# Mutating a nanobody against a Pseudomonas DUF3887 protein

The target, a DUF3887 domain-containing protein from Pseudomonas: MKLAVGVTCAMLLAMTSLARAEHLEGQVREAIEAAMQGECSEVLSTMVKASCEGQIDRMTQALSQLGPLASVEFKGNEDTPSGSAEVYQATHANGKMLWLAIKAPSGKLSMFWSPGPQ

The starting nanobody: EVQLVESGGGLVQPGGSLRLSCAASGFTFSDYAMAWFRQAPGKEREFVAESLTSDNTKYGASVVGRFTMSRDDSKNTVYLQMNSLRAEDTAVYYCAAPDKRLFFGPYVYWGQGTLVTVSS

Here is the predicted structure of the unmutated complex.
Amino acid sequence: MKLAVGVTCAMLLAMTSLARAEHLEGQVREAIEAAMQGECSEVLSTMVKASCEGQIDRMTQALSQLGPLASVEFKGNEDTPSGSAEVYQATHANGKMLWLAIKAPSGKLSMFWSPGPQ
Amino acid sequence: EVQLVESGGGLVQPGGSLRLSCAASGFTFSDYAMAWFRQAPGKEREFVAESLTSDNTKYGASVVGRFTMSRDDSKNTVYLQMNSLRAEDTAVYYCAAPDKRLFFGPYVYWGQGTLVTVSS
């Protein structure tokens, strides 16, 4: 993506890439991997972590059936009552799962939930 | 309309016991996991317990071994038996249920809460 005519240095292209590179793939991957181990990641905000603690056993069971996590891919945004959520597709050895995530100003995920396997 | 109504809160001495109830209406109760949360003054809401079925219950680390959750699907009611109460158990206790359309997601149904005070 170009910013302005005649400016093409890596720094200006990096500014466009930085906006996209601030997507939450790493945090989403970390939260999924922790859930596969039966743990609610520290990347989750307090309330999301509390919700995770209540639901973690059934989440871990479902994720274990999907097998190892191969990739997490940004798929776009979805409007929610809590704001515009980023949608990620997690691809596992035996299936795929969508995740919705929102990053709070604290840097933690204020939303992290899934409609389930695809 | 979904309603969750907690009862059984009150004032109790440290080391004492209380039993909370949450009556639910407006949904097919047996289809829903039911949970207890609490919120102490000045703190964020904390997970206490969740029952998926009468035989499948998970507890928060701060209450495991002291609190017992049970459910009676025939009465659309969940219970929280709180034993060996401590001052730090003082909070408003909330009954909650998740959105069953989501595999993993927020608790979207909440009661008004019942206050438990453990006085030292």

All structures and binding effects here were computed, and none was measured. Residues are numbered sequentially along each chain, without an antibody numbering scheme.

The site combined a helical stretch of the target, from Thr46 to Ala62, with strand residues Met97, Trp99, Phe112 and Trp113 and the loop after them. The nanobody's framework rested against the target's Thr46, Met47 and Ala50, while CDR2 formed salt bridges with Asp57 and Arg58. CDR3 reached between helix and strands, setting Phe103 and Phe104 against a largely hydrophobic surface around the target's Met59. Every mutation below is in the nanobody.

1. On a quick pass, Pro98→Arg was predicted to help binding. This CDR3 proline had only grazed the target's Arg58, whereas arginine lay against Ser51. The nanobody's Lys100 also gained a backbone hydrogen bond to Arg58, so a longer reach or a freer loop may have helped. The mutation was carried forward.

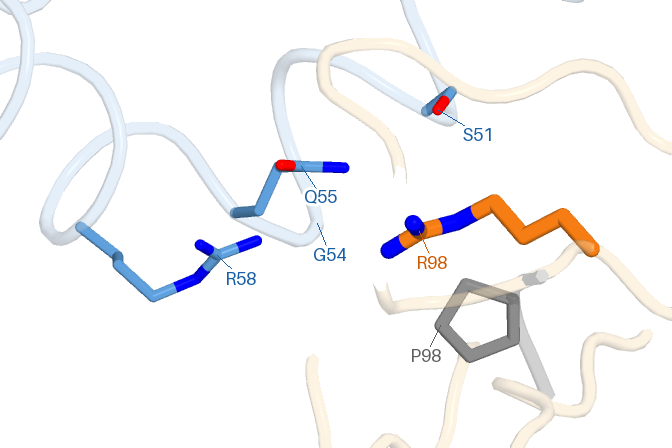
Pro98→Arg near the target's Ser51, Gln55 and Arg58, with the old side chain gray, the new one orange and target residues blue. Dashes in these pictures mark polar contacts in a single prediction; a bond that most other predictions lack is treated as absent in the text.

2. Judged against the best design so far, Leu52→Phe made little difference to predicted binding. The CDR2 ring touched the target's Arg58, where leucine no longer had a steady contact. However, the nanobody's Arg98 moved near that same positive charge and Lys100 lost its hydrogen bond, perhaps cancelling any gain. It was not kept.

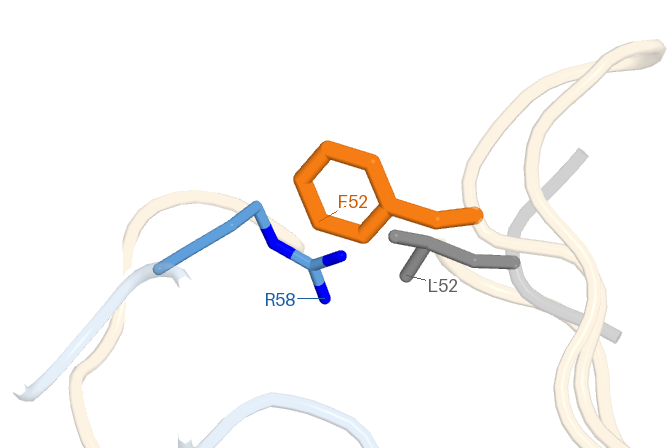
Leu52→Phe beside the target's Arg58.

3. For Lys58→Asn/Phe104→Leu, the computed binding verdict was steady. In CDR2, asparagine traded lysine's contact with the target's Glu53 for a hydrogen bond to the Gly54 backbone. In CDR3, leucine lost the target's Trp99 but still met Cys52, Met59, Phe112 and Trp113, suggesting that a smaller hydrophobic group could serve there. Neither was kept.

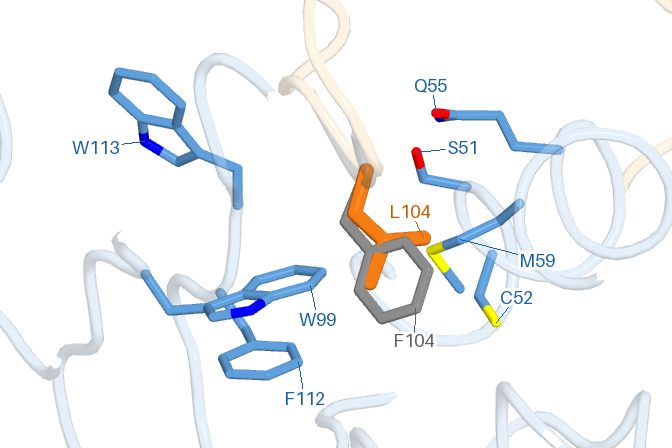
Phe104→Leu among the target's Cys52, Gln55, Met59, Trp99, Phe112 and Trp113.

4. At first look, Leu102→Pro seemed to hurt predicted binding. Both CDR3 residues touched the target's Trp113, so the local contact did not explain the drop. Framework contacts shifted, and the nanobody's Arg98 left the target's Ser51. The mutant was set aside.

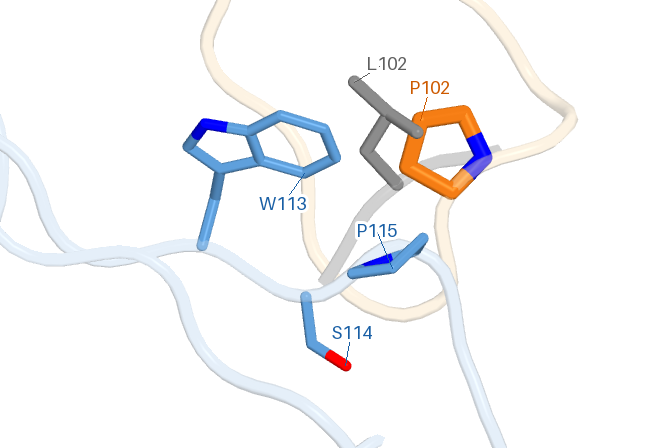
Leu102→Pro next to the target's Trp113, Ser114 and Pro115.

5. Compared with the best design so far, Arg98→Ser/Phe103→Ser/Phe104→Pro greatly diminished predicted binding, and the complex could not be modelled reliably. The two rings had covered the target's Met59, Met97, Trp99 and Phe112. Losing that cover was a plausible cause, though the mutations could not be judged separately.

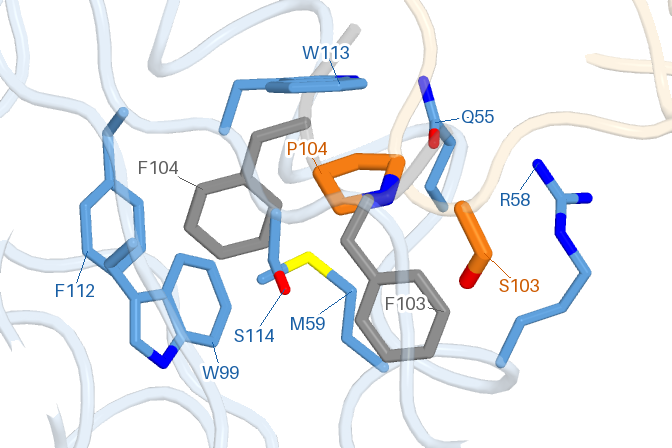
Phe104→Pro/Phe103→Ser near the target's Met59, Trp99, Phe112 and Trp113.

6. The verdict on Phe103→Val/Phe104→Tyr/Tyr107→Asn was much worse predicted binding, again without a trustworthy placement. Valine shortened one hydrophobic side chain, tyrosine added a hydroxyl to another, and asparagine replaced the CDR3 ring that had lain along the target's Met47, Ala50 and Ser51. Any of these could have contributed.

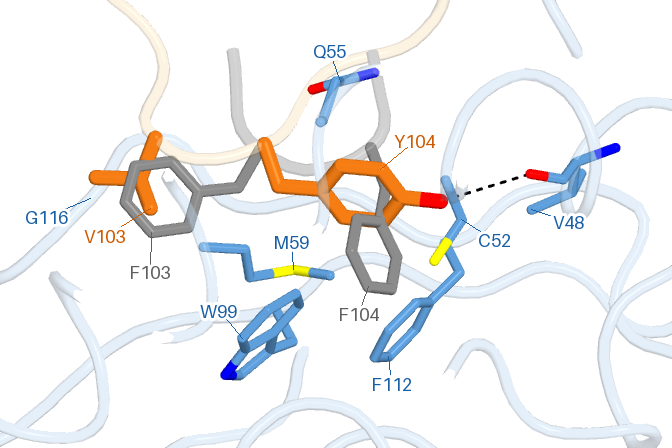
Phe104→Tyr/Phe103→Val near the target's Cys52, Gln55, Met59, Trp99 and Phe112.

7. A quick pass on Leu102→Ala/Gly105→Ser pointed to weaker predicted binding. Alanine still touched the target's Trp113, while the backbone hydrogen bond from CDR3 position 105 moved from the target's Ser51 to Gln55. The nanobody's Arg98 also approached the target's Arg58, where like charges may have repelled.

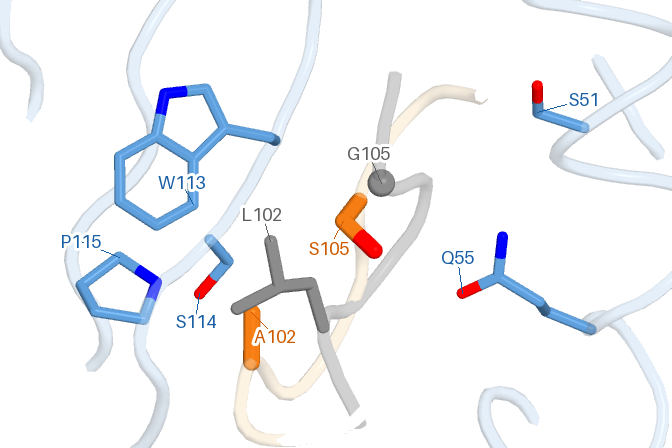
Leu102→Ala/Gly105→Ser with the target's Ser51, Gln55 and Trp113.

8. Against the best design so far, Tyr107→Gly sharply reduced predicted binding and left the nanobody's position uncertain. Glycine had no side chain to cover the target's Met47, Ala50 and Ser51. This single mutation suggested that the ring helped seat CDR3 on the helix.

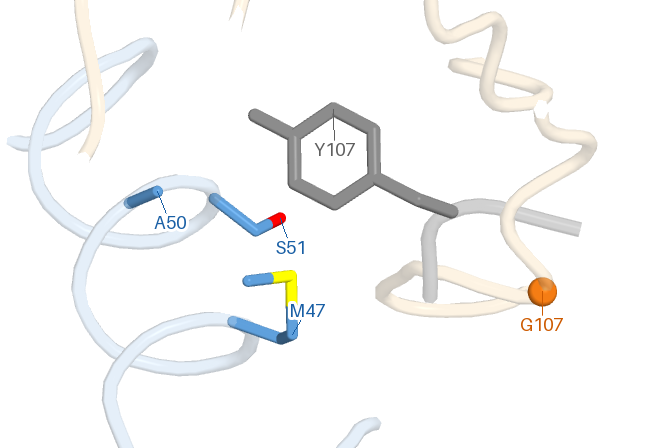
Tyr107→Gly laid onto the earlier design's pose, beside the target's Met47, Ala50 and Ser51.

9. For Leu52→Phe/Phe103→Ile, the computed binding verdict was improved. Phe52 again met the target's Arg58. Isoleucine kept the target's Met59, Ala62, Met97 and Pro117 but gave up Trp99 and a backbone hydrogen bond to Ser114. Since Phe52 alone had been neutral, the gain probably came from isoleucine or the pairing, although the contacts did not show why. Both were carried forward.

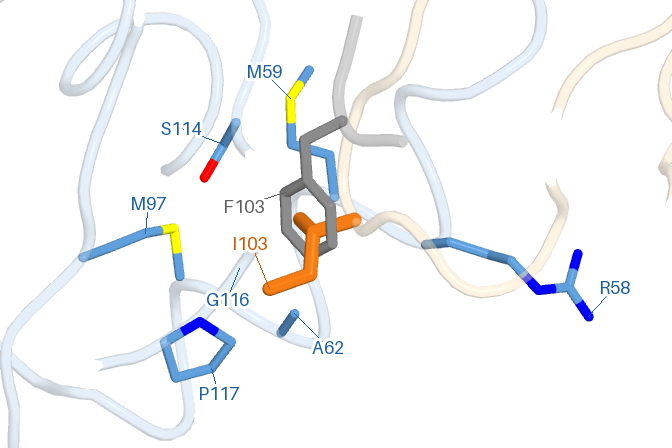
Phe103→Ile among the target's Met59, Ala62, Met97 and Pro117.

10. On a first pass, Phe52→Glu was predicted to hurt binding badly. Glutamate formed a salt bridge with the target's Arg58, but the nanobody's Asn56 lost its hydrogen bond to that arginine. The charge pair may not have repaid the cost of shedding water and disturbing its neighbors.

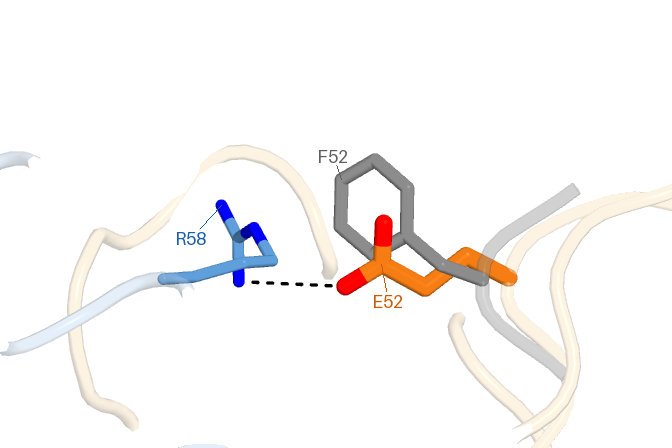
Phe52→Glu beside the target's Arg58.

11. Measured against the best design so far in the model, Leu102→Tyr/Ile103→Trp/Gly105→Leu gave much weaker predicted binding. Tyrosine lost the target's Trp113, tryptophan lost Met59, and Leu105 now touched Trp113. The nanobody's Phe104 also lost its backbone bond to the target's Ser114, while Trp103 gained one. The added bulk may have pushed CDR3 out of its fit.

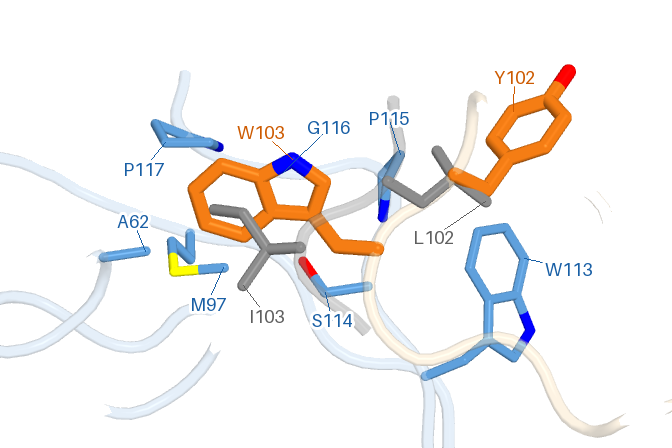
Ile103→Trp/Leu102→Tyr near the target's Ala62, Met97, Trp113 and Pro115.

12. With Phe52→His/Lys58→Arg/Pro106→Val, the verdict was far worse predicted binding, and no dependable complex emerged. The original residues had supplied a ring against the target's Arg58, a salt bridge to Asp57 and a rigid CDR3 contact with Trp113. Which change mattered most was unresolved.

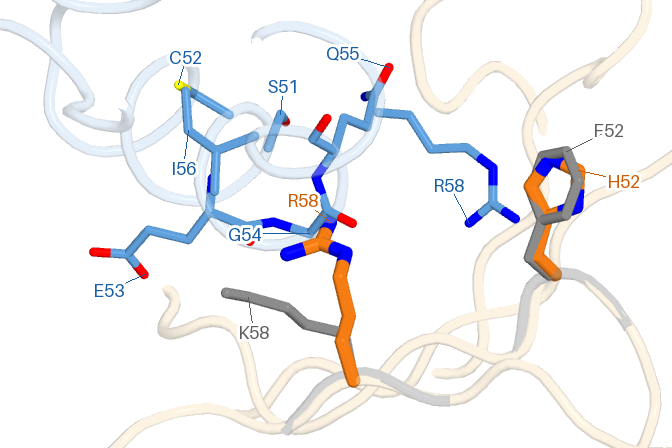
Lys58→Arg/Phe52→His laid onto the earlier design's pose, near the target's Glu53, Gly54 and Arg58.

13. A quick look at Phe52→Gly/Leu102→Met/Ile103→Phe indicated weaker predicted binding. Glycine lost the target's Arg58, and methionine gave up Trp113, only brushing nearby residues. The restored Phe103 reached further, to the target's Leu63 and Trp99, but that broader contact evidently did not make the combination favorable.

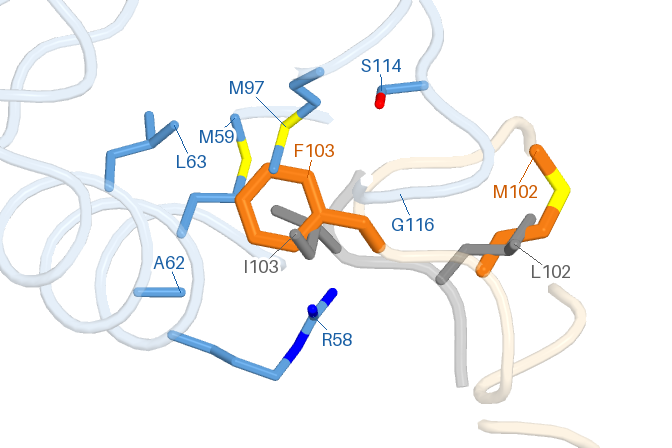
Ile103→Phe/Leu102→Met near the target's Arg58, Met59, Leu63 and Met97.

14. Judged against the best design so far, which now carried Phe52 and Ile103, Tyr107→Gly greatly diminished predicted binding. The contact with the target's Ser51 vanished. Further away, the nanobody's Asn56 and Ile103 lost the target's Arg58 and Ala62 respectively, consistent with the ring supporting the wider interface.

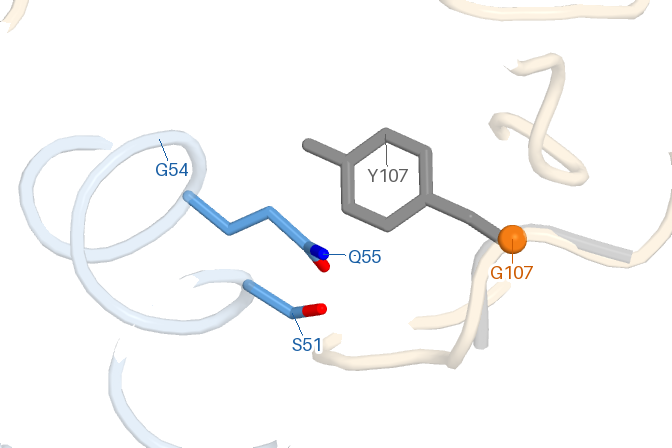
Tyr107→Gly beside the target's Ser51, Gly54 and Gln55.

15. The computed binding verdict on Phe52→Leu/Gly105→Tyr was much worse, with no reliable docking position. Leucine had been tolerated at 52 earlier, so suspicion fell on tyrosine. Its ring may have lacked room where glycine's backbone had bonded to the target's Gln55.

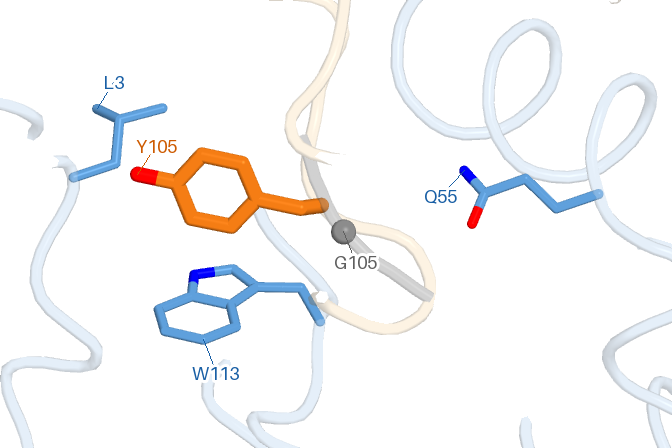
Gly105→Tyr near the target's Leu3, Gln55 and Trp113.

16. On a quick pass, Phe104→Leu/Gly105→Ser seemed to hurt predicted binding severely. Leucine retained most of the ring's hydrophobic partners, but its backbone bonded to the target's Gln55 instead of Ser114. Position 105 switched its own bond from Gln55 to Ser51. Leu104 had appeared in a neutral mutant, making serine the likelier cause, though it was not tested alone.

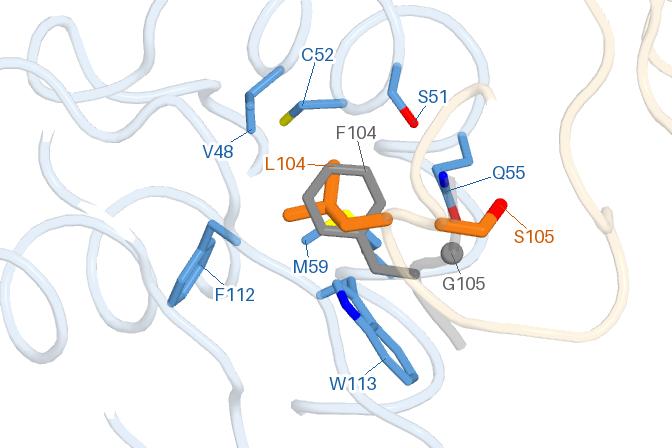
Phe104→Leu/Gly105→Ser among the target's Ser51, Gln55, Met59, Phe112 and Trp113.

17. Relative to the best design so far, Leu102→Pro/Phe104→Gly/Tyr107→Phe improved predicted binding. Proline kept the target's Trp113, and Phe107 kept Ser51 without a hydroxyl. Gly104 surrendered the ring's hydrophobic contacts but bonded to Gln55 through its backbone, while the nanobody's Ile103 bonded to the Ser114 backbone. Pro102 alone had been unfavorable earlier, so the loop may have settled differently in this combination. No mutation could be credited alone, and all three were carried forward.

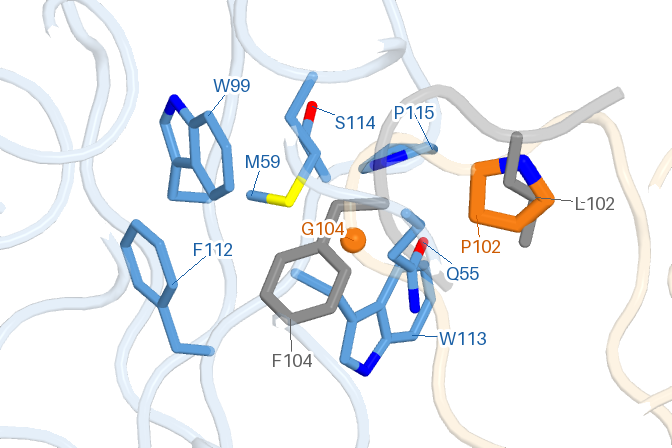
Phe104→Gly/Leu102→Pro near the target's Gln55, Met59, Trp113 and Ser114.

18. For Gly105→Thr, the verdict was far worse predicted binding. Threonine lost the backbone hydrogen bond to the target's Gln55 and only skimmed Trp113. This isolated mutation suggested that the loop needed glycine's small size or backbone freedom here.

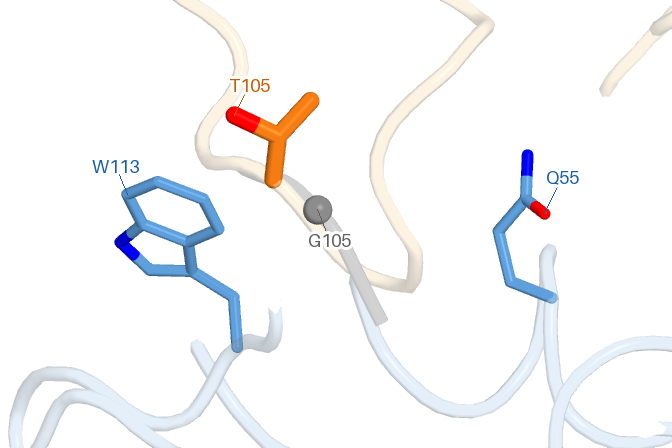
Gly105→Thr with the target's Gln55 and Trp113.

The best design overall was mutant 17, carrying Leu52→Phe/Pro98→Arg/Leu102→Pro/Phe103→Ile/Phe104→Gly/Tyr107→Phe. It was predicted to bind far better than the starting nanobody, with a confidently modelled interface.

Its sequence: EVQLVESGGGLVQPGGSLRLSCAASGFTFSDYAMAWFRQAPGKEREFVAESFTSDNTKYGASVVGRFTMSRDDSKNTVYLQMNSLRAEDTAVYYCAARDKRPIGGPFVYWGQGTLVTVSS

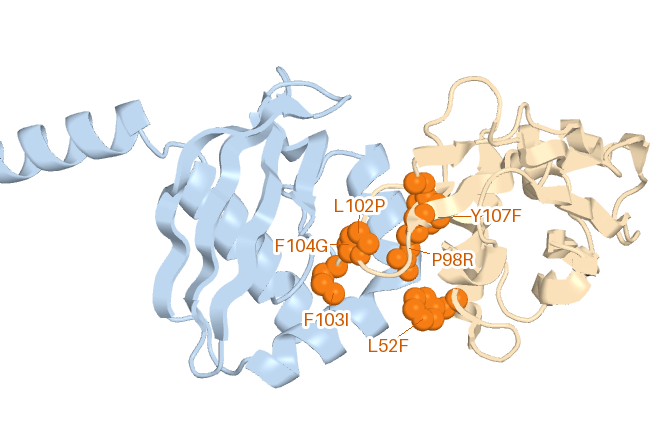
The whole final complex, with the target pale blue, the nanobody pale orange and side chains that differ from the start as orange spheres.

For this target, the predictions favored a compact CDR3 held by backbone hydrogen bonds and well-placed hydrophobic groups. The nanobody's Ile103 covered the target's Met59 and Met97 and bonded to Ser114. Arg98, Gly104 and Gly105 engaged the target's Gln55, Pro102 and Pro106 met Trp113, and an aromatic ring at 107 rested on Ser51. Pro102 and Gly104 were favored only as a set with Phe107.

Around that loop, the favored design kept Phe52 and Asn56 at the target's Arg58 and Lys58 paired with Asp57. The framework's Phe37, Arg45, Phe47 and Trp110, never varied, covered the helix around the target's Met47 and Ala50.

The predictions argued against glutamate at nanobody position 52, removing the ring at 107, and replacing Gly105, since every mutant with a side chain there fared worse. They also disfavored adding bulk at 102, 103 and 105 together. A close-fitting loop appeared to matter more than an extra salt bridge or a larger side chain.